Nanobody variants against a Chloroflexota FAD-binding FR-type domain

Target, an FAD-binding FR-type domain-containing protein from Chloroflexota: MLKLWISKPENYLFKPGQYCTIGVDGIERAYSIASSPDENFLELFVELVEHGELSPIIWKMKIGDKLTLRPKAKGIFQIKDTNYNNYLLICTVTGIVPYVSYVRYFLNNNSSNMKFHILQGSSYMDEFGYLEELMTISKDYPDFVTYQPTISRPKDTRNEEWNGKTGRVNIIAENYINQKQLNIDNTIVYACGNPDMIIDIKEKLGQNKGFKVLEERFWK

Starting nanobody, numbered sequentially along the chain: QVKLEESGGGSVQAGGSLRLSCAASGHTLRTYSMGWFRQVPGKEREGVARIFSVAGSPWYADSVRDRFTISQDNAKNTVYLQMNSLKLEDTAIYYCTLSKGPTLTNEEKVLVWGQGTQVTVSS

Co-folded model of the target and the binder:
Amino acid sequence: MLKLWISKPENYLFKPGQYCTIGVDGIERAYSIASSPDENFLELFVELVEHGELSPIIWKMKIGDKLTLRPKAKGIFQIKDTNYNNYLLICTVTGIVPYVSYVRYFLNNNSSNMKFHILQGSSYMDEFGYLEELMTISKDYPDFVTYQPTISRPKDTRNEEWNGKTGRVNIIAENYINQKQLNIDNTIVYACGNPDMIIDIKEKLGQNKGFKVLEERFWK
Amino acid sequence: QVKLEESGGGSVQAGGSLRLSCAASGHTLRTYSMGWFRQVPGKEREGVARIFSVAGSPWYADSVRDRFTISQDNAKNTVYLQMNSLKLEDTAIYYCTLSKGPTLTNEEKVLVWGQGTQVTVSS
């Protein structure tokens, strides 16, 4: 995993949760934007896909190397519905990226009514690229954001130093709702990342319990 | 109570460089931003640069992008502004600032102001 910082063009506008499209050598791919719209850079969180077309090229790039950027951000995975106080933000690995942009933006833009509940699942602890930032912000602003990372492979040697939660994020989310007494009247659910996780959340929380669920799937 | 100690100002010829420093004393959080505003006599203050400590993410005004660099030393609670390729219009009083969160250039959100440091650029 790596963080990629791209100079934001003057007059480039986006909303938290949108994605941009970047390219190298005629190959383009969409990446969700981790930075706030108020920052000078577009921050992307890139997973190396060994047989991918673009991520191997990005992995070898150096500071100052050039890439293309389409002129407009896209995507509807945004905070638009203000009828809710609780935003249950569920993701796997790189699905954290829209949520980082939400946290950075709304921390500074008078969102005291909003509570972000972030649940992130991964196989390995080294895939949590925003762990320190989100844990620190949640410690300093516990009424604004909570963050619970979980790993699904606690016995793997890559997780030897992990002392946090274990299990699949889908199951953690159901327990979290009960423990925090979240209800359909004041809570909206967001799911981003692995399609199987999203399908399960839509069935268990959407269809079975009546929560409004918004989704965004990431392609490999 | 947080107090800001500023240093590094002075006079320099156009095209030259200066480095400003600002050290915070007292309790600060990594969720704060530190940076600089500047004021030309007779004009309103304008934001120059800031850094959101926990994310390490900088912000720069368009007029100083590619010439100024903000950096931090968290062990010393200190931020630095490296000012290169200085122009006559960079002449101003530079105020170190501390703000909660990833603060924009909105001076209404500034919690603590330094006393100001004169920077003078001459031909």

All structures and outcomes below were computed by a prediction model, and none was measured in a laboratory.

Variant 1. Phe52Asp/Thr103Ser was made on the starting design, the first baseline. Phe52 in CDR2 had grazed the target's Glu133 and Ile137, and Thr103 in CDR3 had grazed its Asn108. Predicted binding was greatly reduced, and the pair was dropped. No reliable pose emerged. Replacing an aromatic ring with a negative charge near the target's Glu133 may have been costly, though neither substitution was isolated.

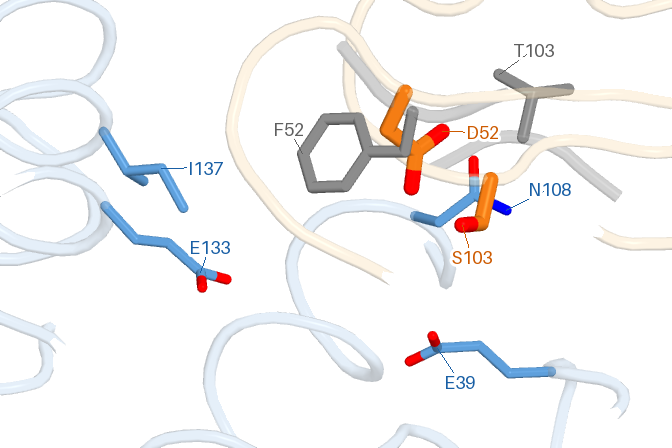
Phe52Asp/Thr103Ser laid onto the earlier pose near target Glu39, Asn108, Glu133 and Ile137, with old side chains gray, new ones orange and target residues blue. Throughout, dashed lines are the polar contacts of just the one model drawn; only those that persist from model to model count as bonds in the text.

Variant 2. Arg50His/Phe52Gln changed two CDR2 residues. Arg50 had lain just within reach of the target's Glu39, and Phe52 of its Glu133 and Ile137. In this model, the variant appeared worse at binding, so the baseline stayed. Again the pose was uncertain. Both polar replacements of Phe52 had accompanied a decline, hinting that the ring mattered, but losing a positive charge near the target's Glu39 could also have contributed.

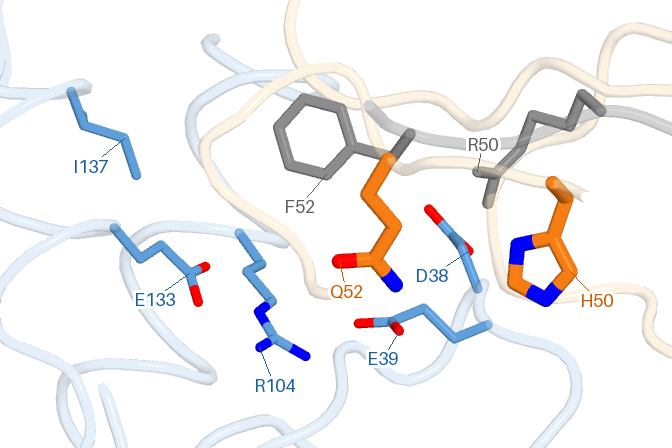
Arg50His/Phe52Gln with target Asp38, Glu39, Arg104, Glu133 and Ile137.

Variant 3. Leu29Phe/Thr31Ser altered CDR1. Leu29 had brushed the target's Asp140, while Thr31 had nestled against its Thr136, Ile137, Asp140 and Tyr141 and hydrogen-bonded to Asp140. The modelled grip loosened, and the variant was set aside. Phe29 made only light contacts, and Ser31 bonded to the target's Asp140 but packed against Ile137 alone. The pose shifted, and losses included the salt bridge from binder Arg30 to target Glu132 and the hydrogen bond from binder Ser57 to target Glu39. The more polar serine may have suited this partly hydrophobic patch less well.

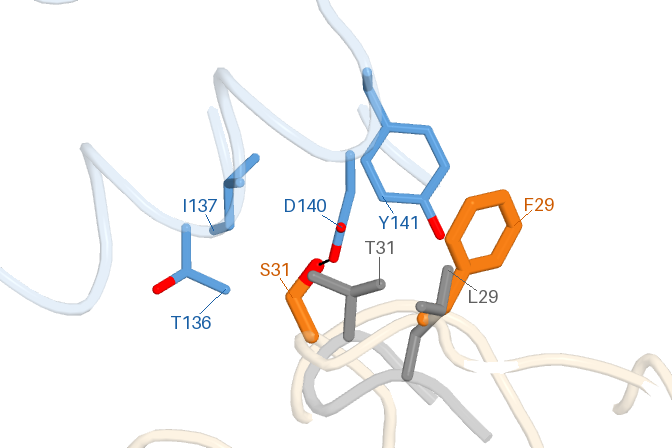
Leu29Phe/Thr31Ser with target Thr136, Ile137, Asp140 and Tyr141.

Variant 4. Leu104Val shortened a CDR3 side chain that had rested against Asp38 in a target loop. Following the substitution, predicted binding was reduced, and leucine was retained. Val104 made no lasting contact, and nearby binder Pro102 lost its packing with target Leu107. Valine was probably too short to support this part of CDR3 against the target.

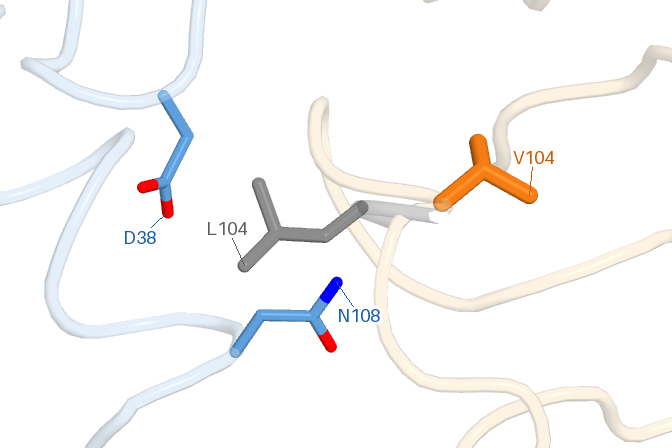
Leu104Val with target Asp38 and Asn108.

Variant 5. Pro58Ile/Thr103Leu replaced a CDR2 proline that had lain against the target's strand residues Trp5 and Phe41, and the threonine at the edge of its Asn108. The complex was predicted to be about as tight as the baseline, which was kept. Ile58 had no consistent partner, and Leu103 just reached the target's Asp38. Hydrogen bonds to the target's Glu39 and Asn40 disappeared, while binder Leu29 and Lys100 gained packing with target Tyr141 and Leu107, respectively. Gains and losses may have cancelled.

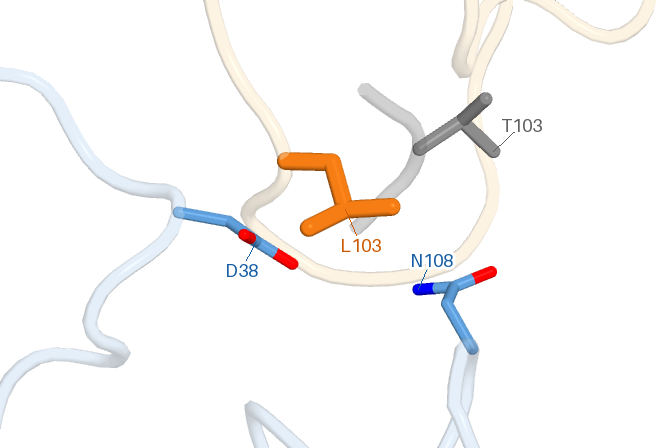
Thr103Leu with target Asp38 and Asn108.

Variant 6. Leu29Tyr/Thr31Lys enlarged two CDR1 residues: the leucine that had skimmed the target's Asp140, and the threonine seated among its Thr136, Ile137, Asp140 and Tyr141. Predicted binding fell steeply, and neither substitution was kept. The model could not place the binder with confidence. Lysine might have paired with the target's Asp140, but was plausibly too long for this snug site. An effect of Tyr29 could not be excluded.

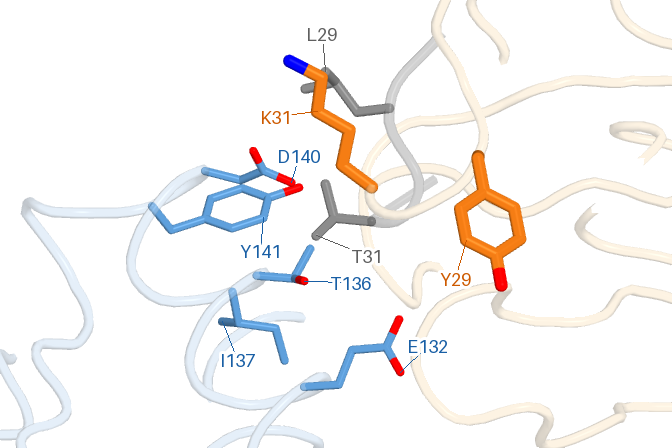
Leu29Tyr/Thr31Lys with target Glu132, Thr136, Ile137, Asp140 and Tyr141.

Variant 7. Leu29Phe/Thr31Ala changed the same leucine beside the target's Asp140 and the same threonine bonded to it. In this model, the variant appeared better at binding, and it became the baseline. Phe29 touched the target's Asp140 lightly, while Ala31 met its Ile137 and made a backbone hydrogen bond to Asp140. Binder Arg30 traded its salt bridge for another backbone bond to that aspartate. This design differed from variant 3 only at position 31, so alanine was favored over serine, perhaps because a methyl group suited the target's Ile137. Its gain over the start could not be assigned to either substitution alone.

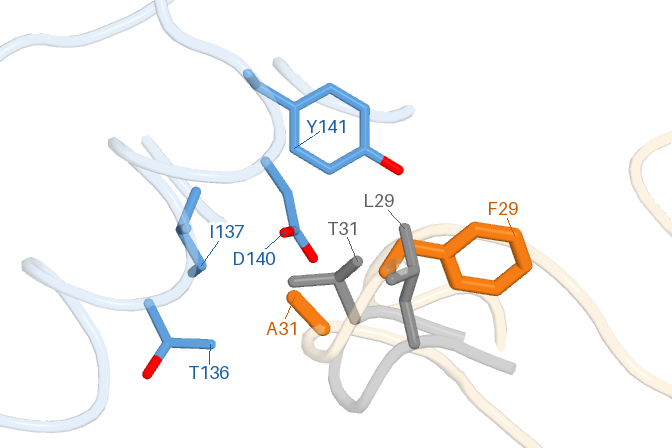
Leu29Phe/Thr31Ala with target Thr136, Ile137, Asp140 and Tyr141.

Variant 8. Val54Tyr/Thr105Arg replaced a CDR2 valine that had sat against the target's helical Glu133, Thr136 and Ile137, and a CDR3 threonine with no regular partner. The predicted grip loosened drastically, leaving the baseline in place. No dependable pose was found. Crowding of the helix by tyrosine seemed the likelier cause, although the added arginine was not tested separately.

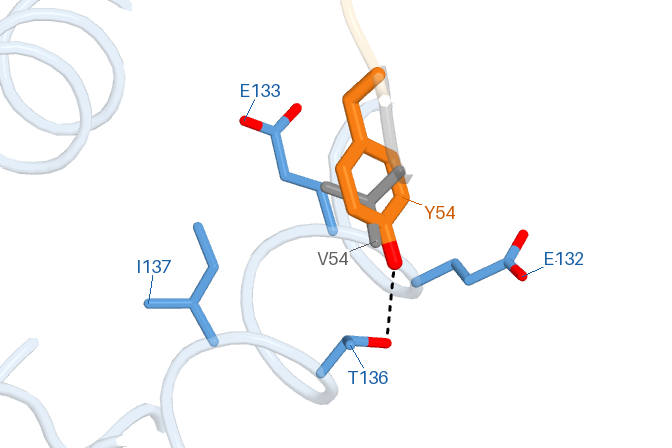
Val54Tyr with target Glu132, Glu133, Thr136 and Ile137.

Variant 9. Val54Tyr/Pro102Trp changed that helix-facing valine together with a CDR3 proline that had leaned on the target's Arg104 and Leu107. Following these substitutions, predicted binding was sharply reduced, and both were discarded. The pose was again unresolved. Tyr54 was shared with variant 8, strengthening the suspicion of crowding, but exchanging a compact, rigid proline for tryptophan could have disrupted CDR3 as well.

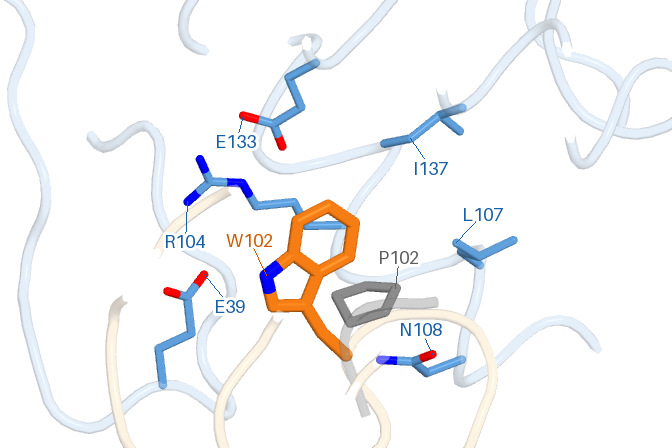
Pro102Trp with target Glu39, Arg104, Leu107, Asn108, Glu133 and Ile137.

Variant 10. Ala31Thr/Thr103Gly restored the CDR1 threonine and removed a CDR3 side chain. In the baseline, Ala31 had contacted the target's Ile137 and Asp140, and Thr103 had hydrogen-bonded to its Asn108. The complex was predicted to be tighter, and both substitutions were carried forward. Thr31 regained packing with the target's Thr136, Asp140 and Tyr141 and hydrogen-bonded to the last two, while Gly103 skimmed its Asp38 and Glu39. Binder Phe52 also gained packing with target Leu107. Threonine may have filled its site more fully and glycine may have let CDR3 settle, but their contributions were not separated.

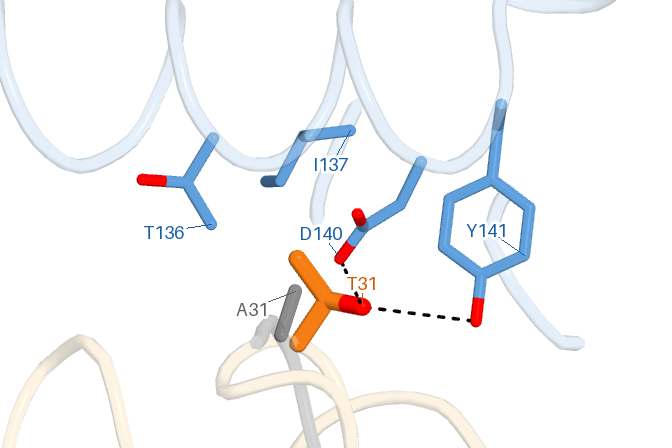
Ala31Thr with target Thr136, Ile137, Asp140 and Tyr141.

Variant 11. Ala55Ser added a hydroxyl to a CDR2 residue that had made glancing contact with the target's Arg104 and Glu133. Predicted binding improved, and this variant became the baseline. Ser55 touched the same two residues just as lightly. In CDR1, Arg30 and Thr31 gained backbone hydrogen bonds to the target's Asp140, and Thr31 gained one to its Tyr141, while Arg30 lost the salt bridge to Glu132 that it had recovered in variant 10. A hydroxyl may have suited the charged surroundings, but the local contacts did not explain the gain.

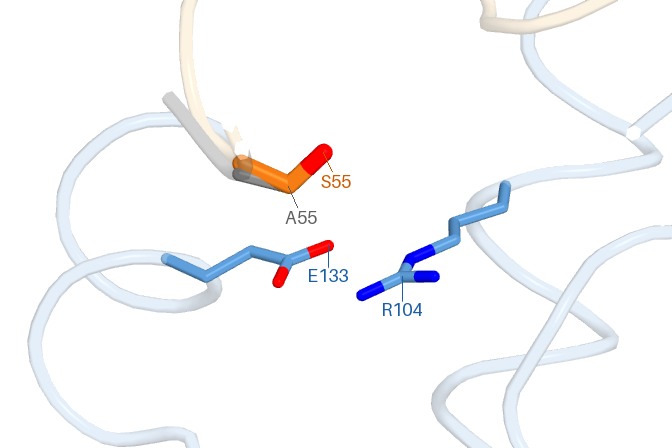
Ala55Ser with target Arg104 and Glu133.

Variant 12. Val54Ile/Lys100Arg made two conservative changes. Val54 had rested on the target's Glu133 and Thr136, and Lys100 in CDR3 had lain along its Leu107 and Tyr141. In this model, the variant appeared far worse at binding, and it was not adopted. Ile54 kept the valine's partners. Arg100 stayed against the target's Tyr141 and made a backbone hydrogen bond to its Asn108, but both it and binder Phe52 lost their packing with Leu107. Poorer coverage of that hydrophobic residue may have mattered, although the contacts hardly accounted for so large a drop.

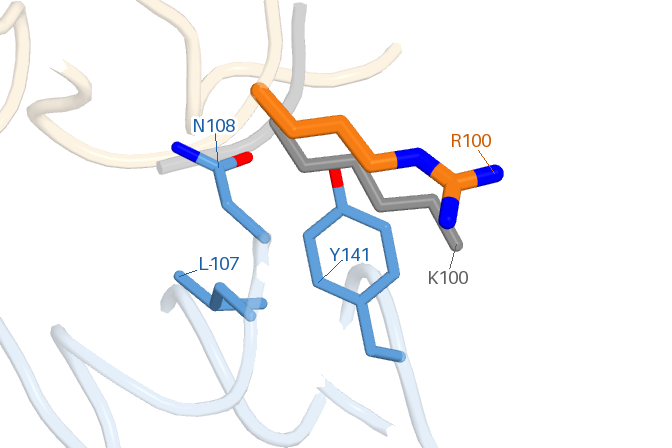
Lys100Arg with target Leu107, Asn108 and Tyr141.

Variant 13. Leu104Ile changed the branching of a residue whose backbone had hydrogen-bonded to that of the target's Asp38. The modelled grip neither tightened nor loosened appreciably, so leucine stayed. Ile104 preserved the bond and also packed against the aspartate. Taken with the earlier valine result, this suggested that side-chain size mattered more here than branching.

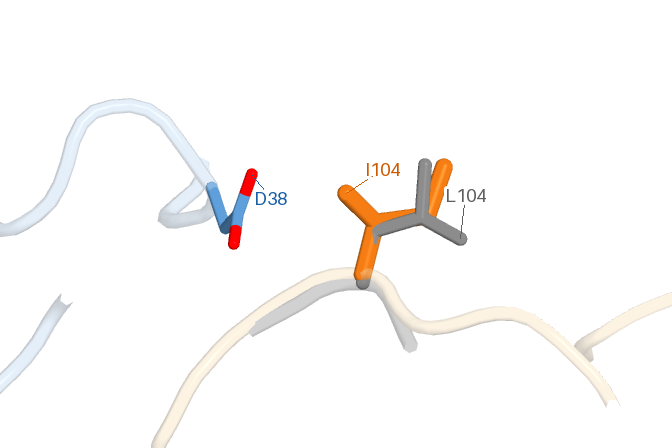
Leu104Ile with target Asp38.

Variant 14. Ser99Arg/Gly101Asp put opposite charges into CDR3, where Ser99 had brushed the target's Asn108 and the Gly101 backbone had hydrogen-bonded to it. Following the change, predicted binding was greatly reduced, and the baseline stood. Arg99 found no stable partner, and Asp101 lay against the target's Asn108 without the backbone bond. Binder Thr31 also lost its packing with target Ile137 and its backbone bond to Tyr141. The added bulk may have displaced the loop and disturbed CDR1, with either substitution possibly responsible.

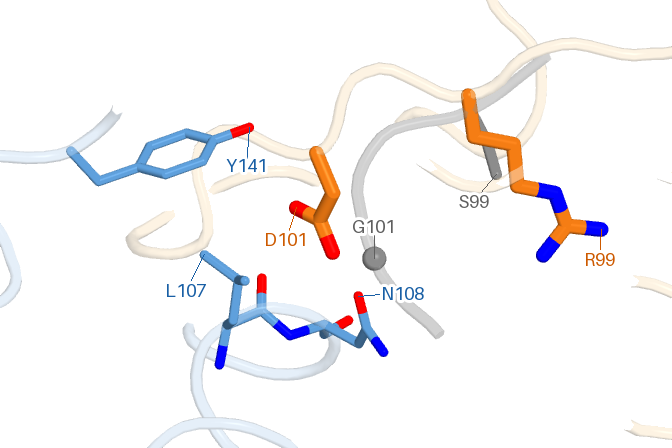
Ser99Arg/Gly101Asp with target Leu107, Asn108 and Tyr141, the old binder laid onto the new pose.

The best design was variant 11, which carried Leu29Phe/Ala55Ser/Thr103Gly relative to the start. It had a confidently modelled interface and was predicted to bind far better than the starting nanobody.

Final sequence: QVKLEESGGGSVQAGGSLRLSCAASGHTFRTYSMGWFRQVPGKEREGVARIFSVSGSPWYADSVRDRFTISQDNAKNTVYLQMNSLKLEDTAIYYCTLSKGPGLTNEEKVLVWGQGTQVTVSS

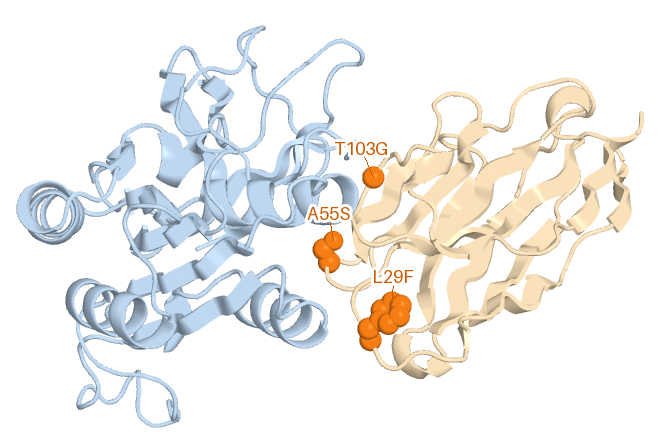
The final complex, with the target pale blue, the binder pale orange and side chains differing from the start as orange spheres.

Against this target, the predictions favored a compact binder residue 31 beside the target's Ile137, Asp140 and Tyr141, with CDR1 backbone hydrogen bonds to the last two. Threonine or alanine at 31 accompanied gains when Phe29 was present, whereas serine or lysine accompanied losses. In CDR2, they favored keeping aromatic Phe52 against target Leu107 and small, hydrophobic Val54 against target Glu133 and Thr136, with serine at 55. Binder residues 57 to 60 covered the target's Trp5, Glu39 and Asn40.

In CDR3, the favored arrangement had Lys100 along the target's Leu107 and Tyr141, Gly101 bonded to its Asn108, a compact Pro102 followed by Gly103, and leucine or isoleucine at 104 beside its Asp38. The predictions argued against valine at binder position 104 and, less certainly because the substitutions came in pairs, against polar residues at 52, larger ones at 54, and added bulk or charge from 99 to 102.